The surface that this nanobody covered on glutathione-dependent peroxiredoxin was a patch of valine-rich strands, flanked by loops carrying several aspartates and edged by helices. All structures and outcomes here were computed rather than measured, with each change judged by how a structure prediction model rated the interface.

The target sequence was: MAIQIGDTLPNVNLYELSDQGPVALSTESLFSDKKVVIFALPGAFTPTCSAAHVPGFVVNADKIKALGVDEIICVSVNDAWVMGAWGHQQNATALRMLGDGSADFTEAVDLVKDLTGAGMGVRSQRYALIAVDGVVTWIGIDPTGLDQSSAESVMAQL

The binder started as: EVQLVESGGGLVQPGGSLTLSCAASGSVSNIYLMAWYRQAPGKKRELVAGILRSGYAFYADSVKGRFTISRDNAKNSVYLQMNSLRAEDTAVYYCAVIPGRFDPEKHWGQGTLVTVSS

Predicted structure:
Amino acid sequence: MAIQIGDTLPNVNLYELSDQGPVALSTESLFSDKKVVIFALPGAFTPTCSAAHVPGFVVNADKIKALGVDEIICVSVNDAWVMGAWGHQQNATALRMLGDGSADFTEAVDLVKDLTGAGMGVRSQRYALIAVDGVVTWIGIDPTGLDQSSAESVMAQL
Amino acid sequence: EVQLVESGGGLVQPGGSLTLSCAASGSVSNIYLMAWYRQAPGKKRELVAGILRSGYAFYADSVKGRFTISRDNAKNSVYLQMNSLRAEDTAVYYCAVIPGRFDPEKHWGQGTLVTVSS
Repeated sequence: MAIQIGDTLPNVNLYELSDQGPVALSTESLFSDKKVVIFALPGAFTPTCSAAHVPGFVVNADKIKALGVDEIICVSVNDAWVMGAWGHQQNATALRMLGDGSADFTEAVDLVKDLTGAGMGVRSQRYALIAVDGVVTWIGIDPTGLDQSSAESVMAQL
Repeated sequence: EVQLVESGGGLVQPGGSLTLSCAASGSVSNIYLMAWYRQAPGKKRELVAGILRSGYAFYADSVKGRFTISRDNAKNSVYLQMNSLRAEDTAVYYCAVIPGRFDPEKHWGQGTLVTVSS
């Protein structure tokens, strides 16, 4: 069953590219004592994700943080090398671009999108959530399009 | 083991108010999340409100502005003040707790019935 308001975020690793290569970050270390926005999408470098979803959060990052958000985290079933390169292309320095390359986080929250028919493998659905100290306080899921998971929709809930 | 006892349910007219209470007992200290869920006939159990040990409260959209959650950490108790009640608020209300941060398991009470009817 997909993660819902009132559930805890899973305790798994996500991966971020650093100057010294990929770094494993526990979700506990990312989320403890913080208010975070997480948004997820089917893949780095793909059309809607690159043209709209990430840019929406980039443009609004300062406003979101001013509303009390400590971190804005983008998650995709891609490795940290891909997420790092994509973050650079998107000028997404205000966001944490984290890889879920083995789909551990995506499977644990049960928001998988099967794109094997498109040659992309098992990926993430498009969604955004707000979490406080590891508890989901709001979630918006977009099975199609970009609406509930947009930066604008998230800001309306902050 | 954690034991949860709800109270305060009953019959109330639309527009009325009720306060639900839940006390946690057993092997409990520093309960991380305390929450209220509800289940109407034929529907899935849904979150109504939650409150972290810090006092941070959050609500389902359907009850924002009408319901207020609070907790007393010394008593391991959680309360739900329900105002401006509507017929669609009729449900069995369940207390739930998550004892520790990142604990995957919720512990549930037996429920208390709230009926909103003319």

Numbering ran sequentially along each chain, not by an antibody scheme. The binder's CDR2 lay across the strands, its CDR1 sat beside target Asp133, and its CDR3 stretched between the loops holding target Asp7 and Asp33. Each mutant was built on the current lead, initially this starting design, and compared with it.

The first mutant, F58R, came out far behind in the prediction. Phe58, in CDR2, had rested against target Ile5, Gly6, Val135 and Thr137, and with arginine the model could not place the binder reliably. A charged group probably suited that largely nonpolar patch poorly.

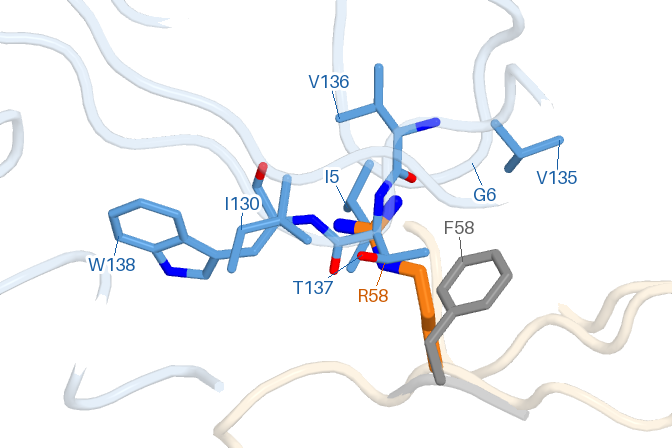
F58R is overlaid on the earlier pose near target Ile5, Gly6, Val135 and Thr137, with the old side chain gray, the new one orange and target residues blue. These views use one predicted model apiece and draw its polar contacts as dashes; the text goes by what most predictions agree on, which may be fewer bonds.

F58G also finished far behind, without a dependable pose. Glycine added no charge but removed the ring that had covered target Ile5 and Val135, suggesting that the packing itself mattered, although a looser backbone could have contributed.

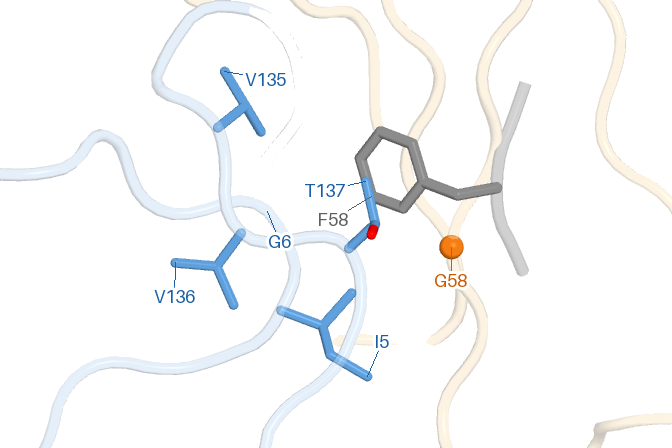
F58G is shown with target Ile5, Gly6, Val135 and Thr137.

With Y32K/Y56K/F58E, the design fell far behind. Binder Tyr32 had hydrogen-bonded to the backbone of target Asp133, and binder Tyr56 to target Lys35. Replacing these rings and Phe58 with charged side chains left the binder's position uncertain, and no single change could be blamed.

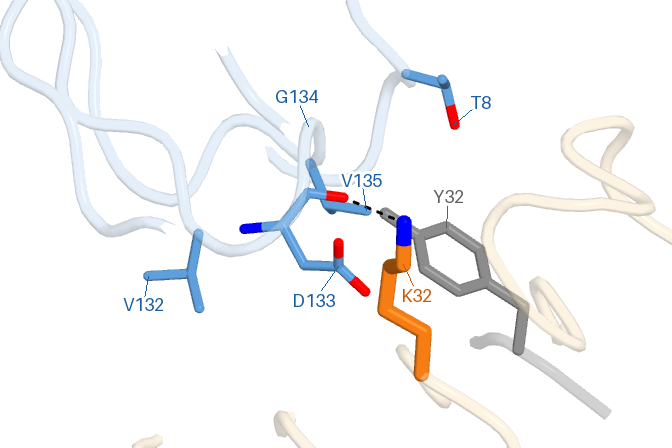
Y32K appears beside target Val132, Asp133 and Val135.

The prediction put Y56R far behind the current lead. The arginine in CDR2 still leaned on target Val132, but the hydrogen bond to target Lys35 disappeared, and binder Leu52 lost its contact with target Val135. A positive charge next to that lysine may have unsettled the loop.

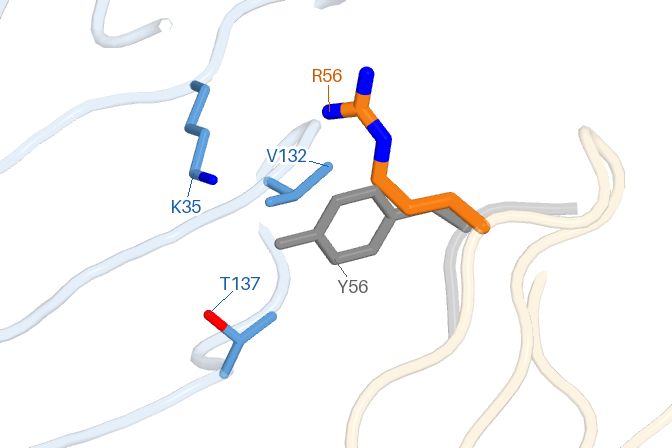
Y56R is drawn with target Lys35, Val132 and Thr137.

V28T/Y32N/K106R came out about level and was not kept. Binder position 28 made no lasting contact either way. Asn32 hydrogen-bonded to target Asp133 but lacked the tyrosine's packing, and binder Arg101 stopped packing against that aspartate. In CDR3, Arg106 preserved the salt bridge to target Asp7 and added a hydrogen bond to the backbone of target Gly6. Gains and losses may have cancelled.

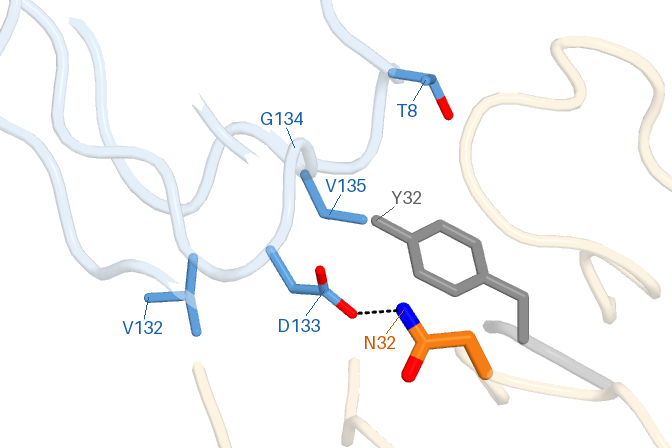
Y32N is shown near target Val132, Asp133 and Val135.

Next, K106L landed far behind. Leucine could not reproduce the lysine's salt bridge with target Asp7, and no trustworthy pose emerged. Together with the arginine tolerated in the previous mutant, this pointed to a need for positive charge here.

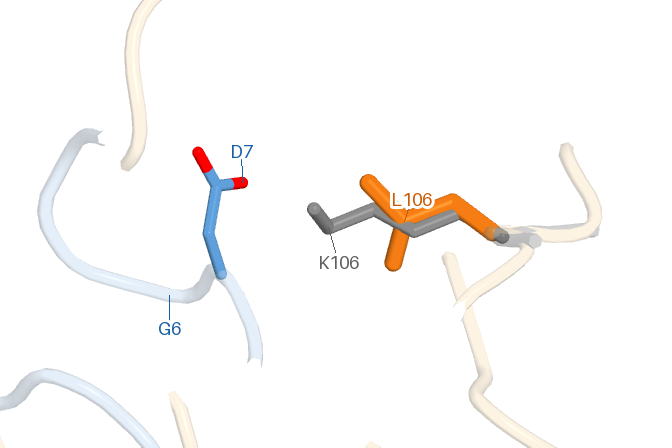
K106L is overlaid on the earlier pose beside target Gly6 and Asp7.

F58H trailed the current lead by a wide margin. Histidine offered a ring to the patch around target Ile5 and Val135, yet the model found no convincing placement. Its smaller, more polar ring was presumably a poor substitute for phenylalanine.

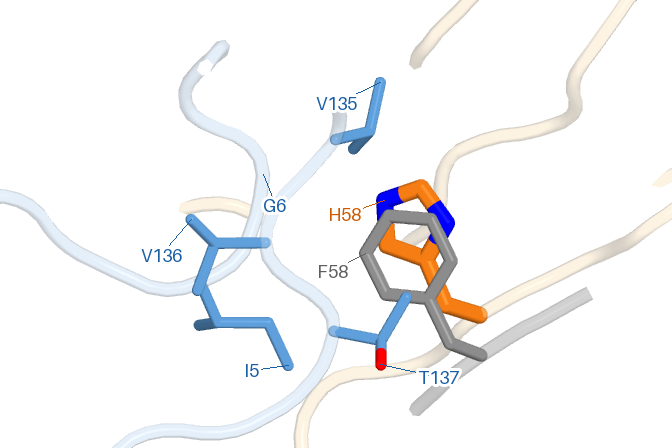
F58H appears with target Ile5, Gly6, Val135 and Thr137.

The mutant L33T/Y56V/F102V came out behind. In CDR3, Phe102 had nestled against target Glu28, Phe31 and Gly134, whereas valine found no steady partner. Binder Val56 lost the bond to target Lys35 and only grazed Val132, while binder position 33 remained marginal. A new contact between binder Pro104 and target Thr8 did not make up the difference. The missing rings were a plausible cause, though neither loss was isolated.

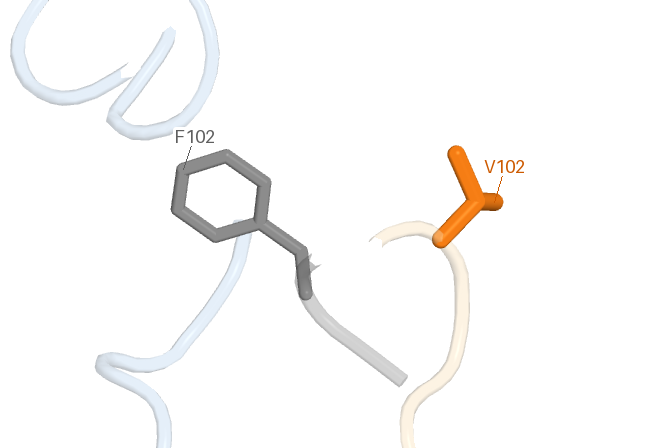
F102V is shown with the old binder laid onto the new pose and no target residue near enough to draw.

R101D dropped far behind in the prediction. Arg101, in CDR3, had formed salt bridges with target Asp33 and Asp133. An aspartate there was probably repelled by both, and the pose became unreliable.

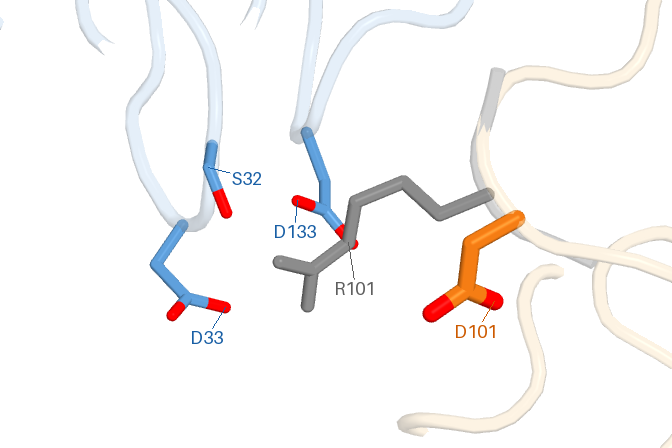
R101D is drawn with target Ser32, Asp33 and Asp133.

Y32T came out ahead and became the current lead. Threonine gave up the tyrosine's hydrogen bond to target Asp133 and merely brushed Val135. Meanwhile, binder Leu33 settled against target Gly6 and Val135, and binder Phe102 reached target Thr8. Binder Arg101 lost its packing against Asp133 but kept its salt bridges. A smaller residue in CDR1 may have let its neighbors sit closer.

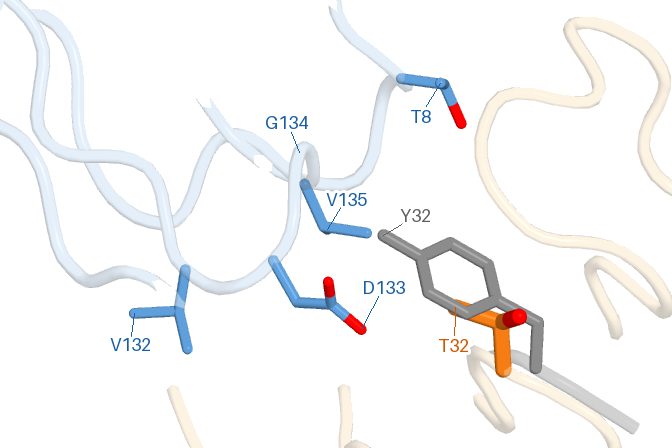
Y32T appears near target Thr8, Asp133 and Val135.

On that background, L33D/F102Y/D103K ended far behind. The changes put a charge where binder Leu33 had met target Val135, added a hydroxyl to the ring beside target Phe31, and reversed the charge of binder Asp103, which had made a backbone hydrogen bond to target Thr8. Any of these could have hurt, and there was no reliable pose to inspect.

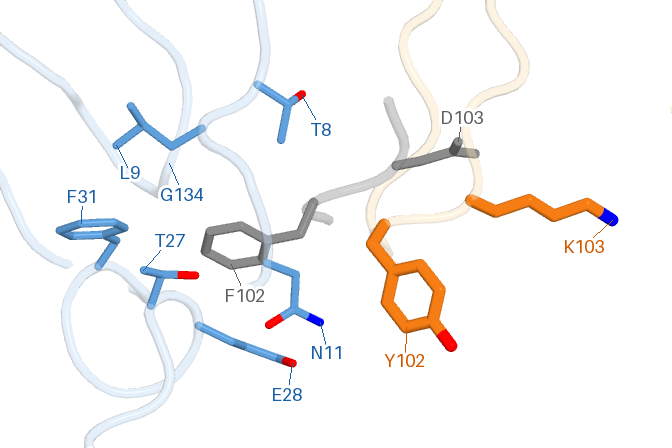
F102Y and D103K are overlaid on the earlier pose near target Thr8, Glu28, Phe31 and Gly134.

L52W/I98Q/R101Y likewise came out far behind, with its placement unresolved. Tryptophan may have crowded target Val132 and Val135, where binder Leu52 had fitted, and tyrosine lacked the charge to pair with target Asp33 and Asp133. Binder Ile98 had only skimmed target Gly6 and Thr8, but its share of the loss was unknown.

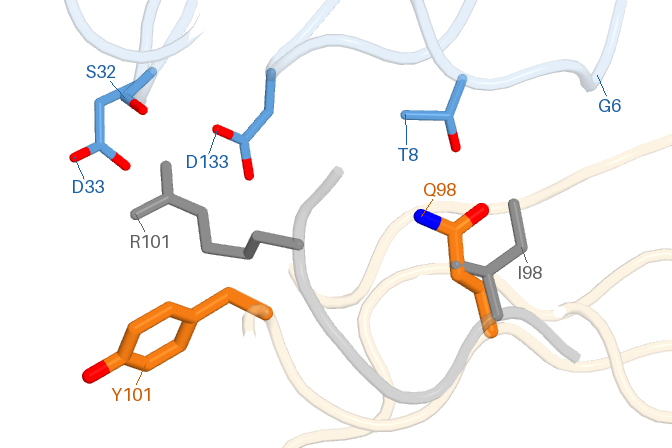
R101Y and I98Q are overlaid on the earlier pose with target Gly6, Thr8, Asp33 and Asp133.

T32H moved ahead in the prediction and was carried forward. Where threonine had hardly reached the target, histidine lay against Asp133 and hydrogen-bonded to its backbone, and binder Arg101 regained its packing there. Histidine seemed to recover the tyrosine's bond with a ring small enough to leave binder Leu33 in place.

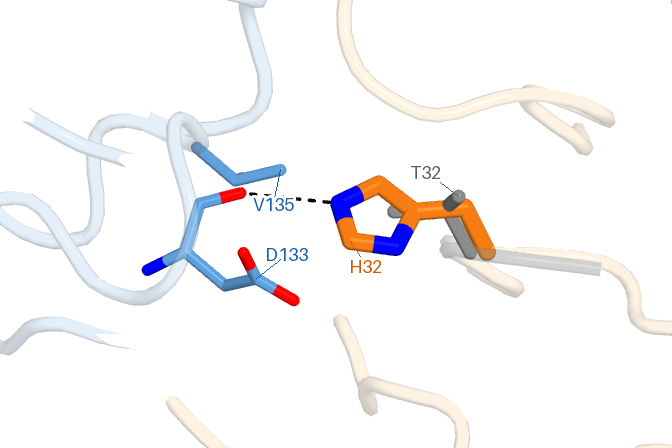
T32H is shown beside target Asp133 and Val135.

N30S/P99L/R101K came out ahead of the histidine design and replaced it as the current lead. Lys101 kept the salt bridges to target Asp33 and Asp133 and hydrogen-bonded to Ser32, which arginine had only rested against. Target Thr8 gained packing from binder Ile98 and lost it from Phe102. Binder positions 30 and 99 had no stable contacts before or after, but removing a proline could have reshaped CDR3, so lysine could not take sole credit.

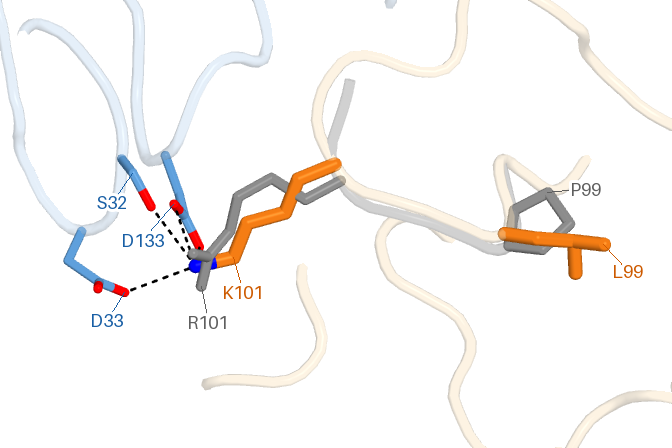
R101K and P99L appear with target Ser32, Asp33 and Asp133.

F58Q/K101Y/D103Y left the design far behind. It removed both the ring over target Ile5 and Val135 and the positive charge between target Asp33 and Asp133, while adding bulk near Thr8. The model could not settle on a pose, as with earlier single changes at binder positions 58 and 101.

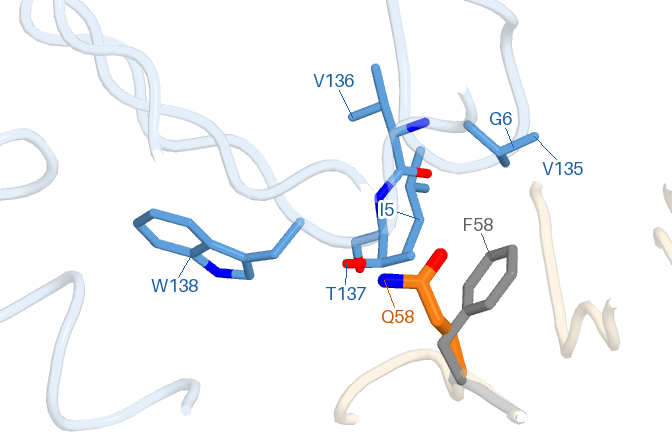
F58Q is overlaid on the earlier pose near target Ile5, Gly6, Val135 and Thr137.

The prediction placed L33F/I98R/D103S far behind. Binder Phe33 retained the leucine's contacts with target Gly6 and Val135. Binder Arg98 still lay against target Thr8 and added hydrogen bonds to it and to the Gly6 backbone, while binder Ser103 lost the backbone bond to Thr8. These contacts did not readily explain so large a drop.

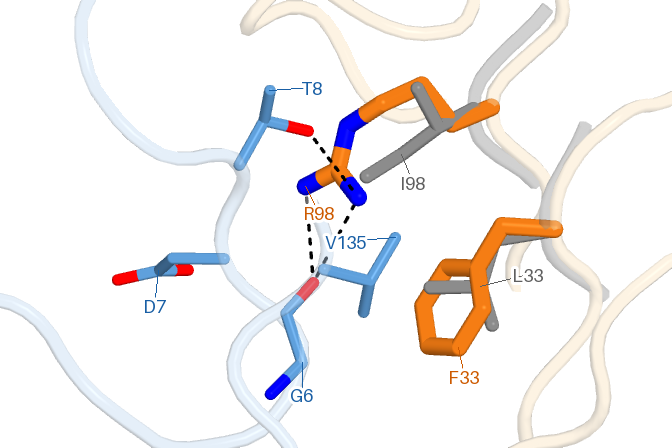
I98R and L33F are drawn with target Gly6, Asp7, Thr8 and Val135.

The best design overall carried N30S/Y32H/P99L/R101K and came out far ahead of the start, with a confidently predicted interface.

Its sequence was: EVQLVESGGGLVQPGGSLTLSCAASGSVSSIHLMAWYRQAPGKKRELVAGILRSGYAFYADSVKGRFTISRDNAKNSVYLQMNSLRAEDTAVYYCAVILGKFDPEKHWGQGTLVTVSS

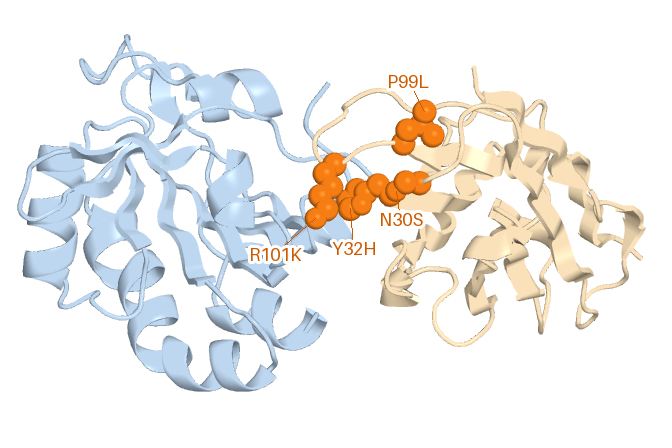
The whole final complex is shown with the target pale blue, the binder pale orange and the side chains that differ from the start as orange spheres.

Taken together, the predictions favored a binder with nonpolar side chains over the target's strands and positive charges facing its acidic loops. In the preferred arrangement, binder Phe58 covered target Ile5 and Val135, supported by Leu33, Leu47 and Leu52. Binder Tyr56 bonded to target Lys35, and binder Phe102 lay against target Phe31. Lysine or arginine at binder position 101 paired with target Asp33 and Asp133, and either at 106 paired with target Asp7. At binder position 32, histidine was preferred to threonine, and threonine to tyrosine.

The predictions disfavored a polar, charged or missing side chain at binder position 58, arginine at 56, an acid at 101 and loss of the charge at 106. They also leaned toward keeping binder Leu33, Leu52, Ile98, Phe102 and Asp103, although that evidence came only from mutants with several changes at once.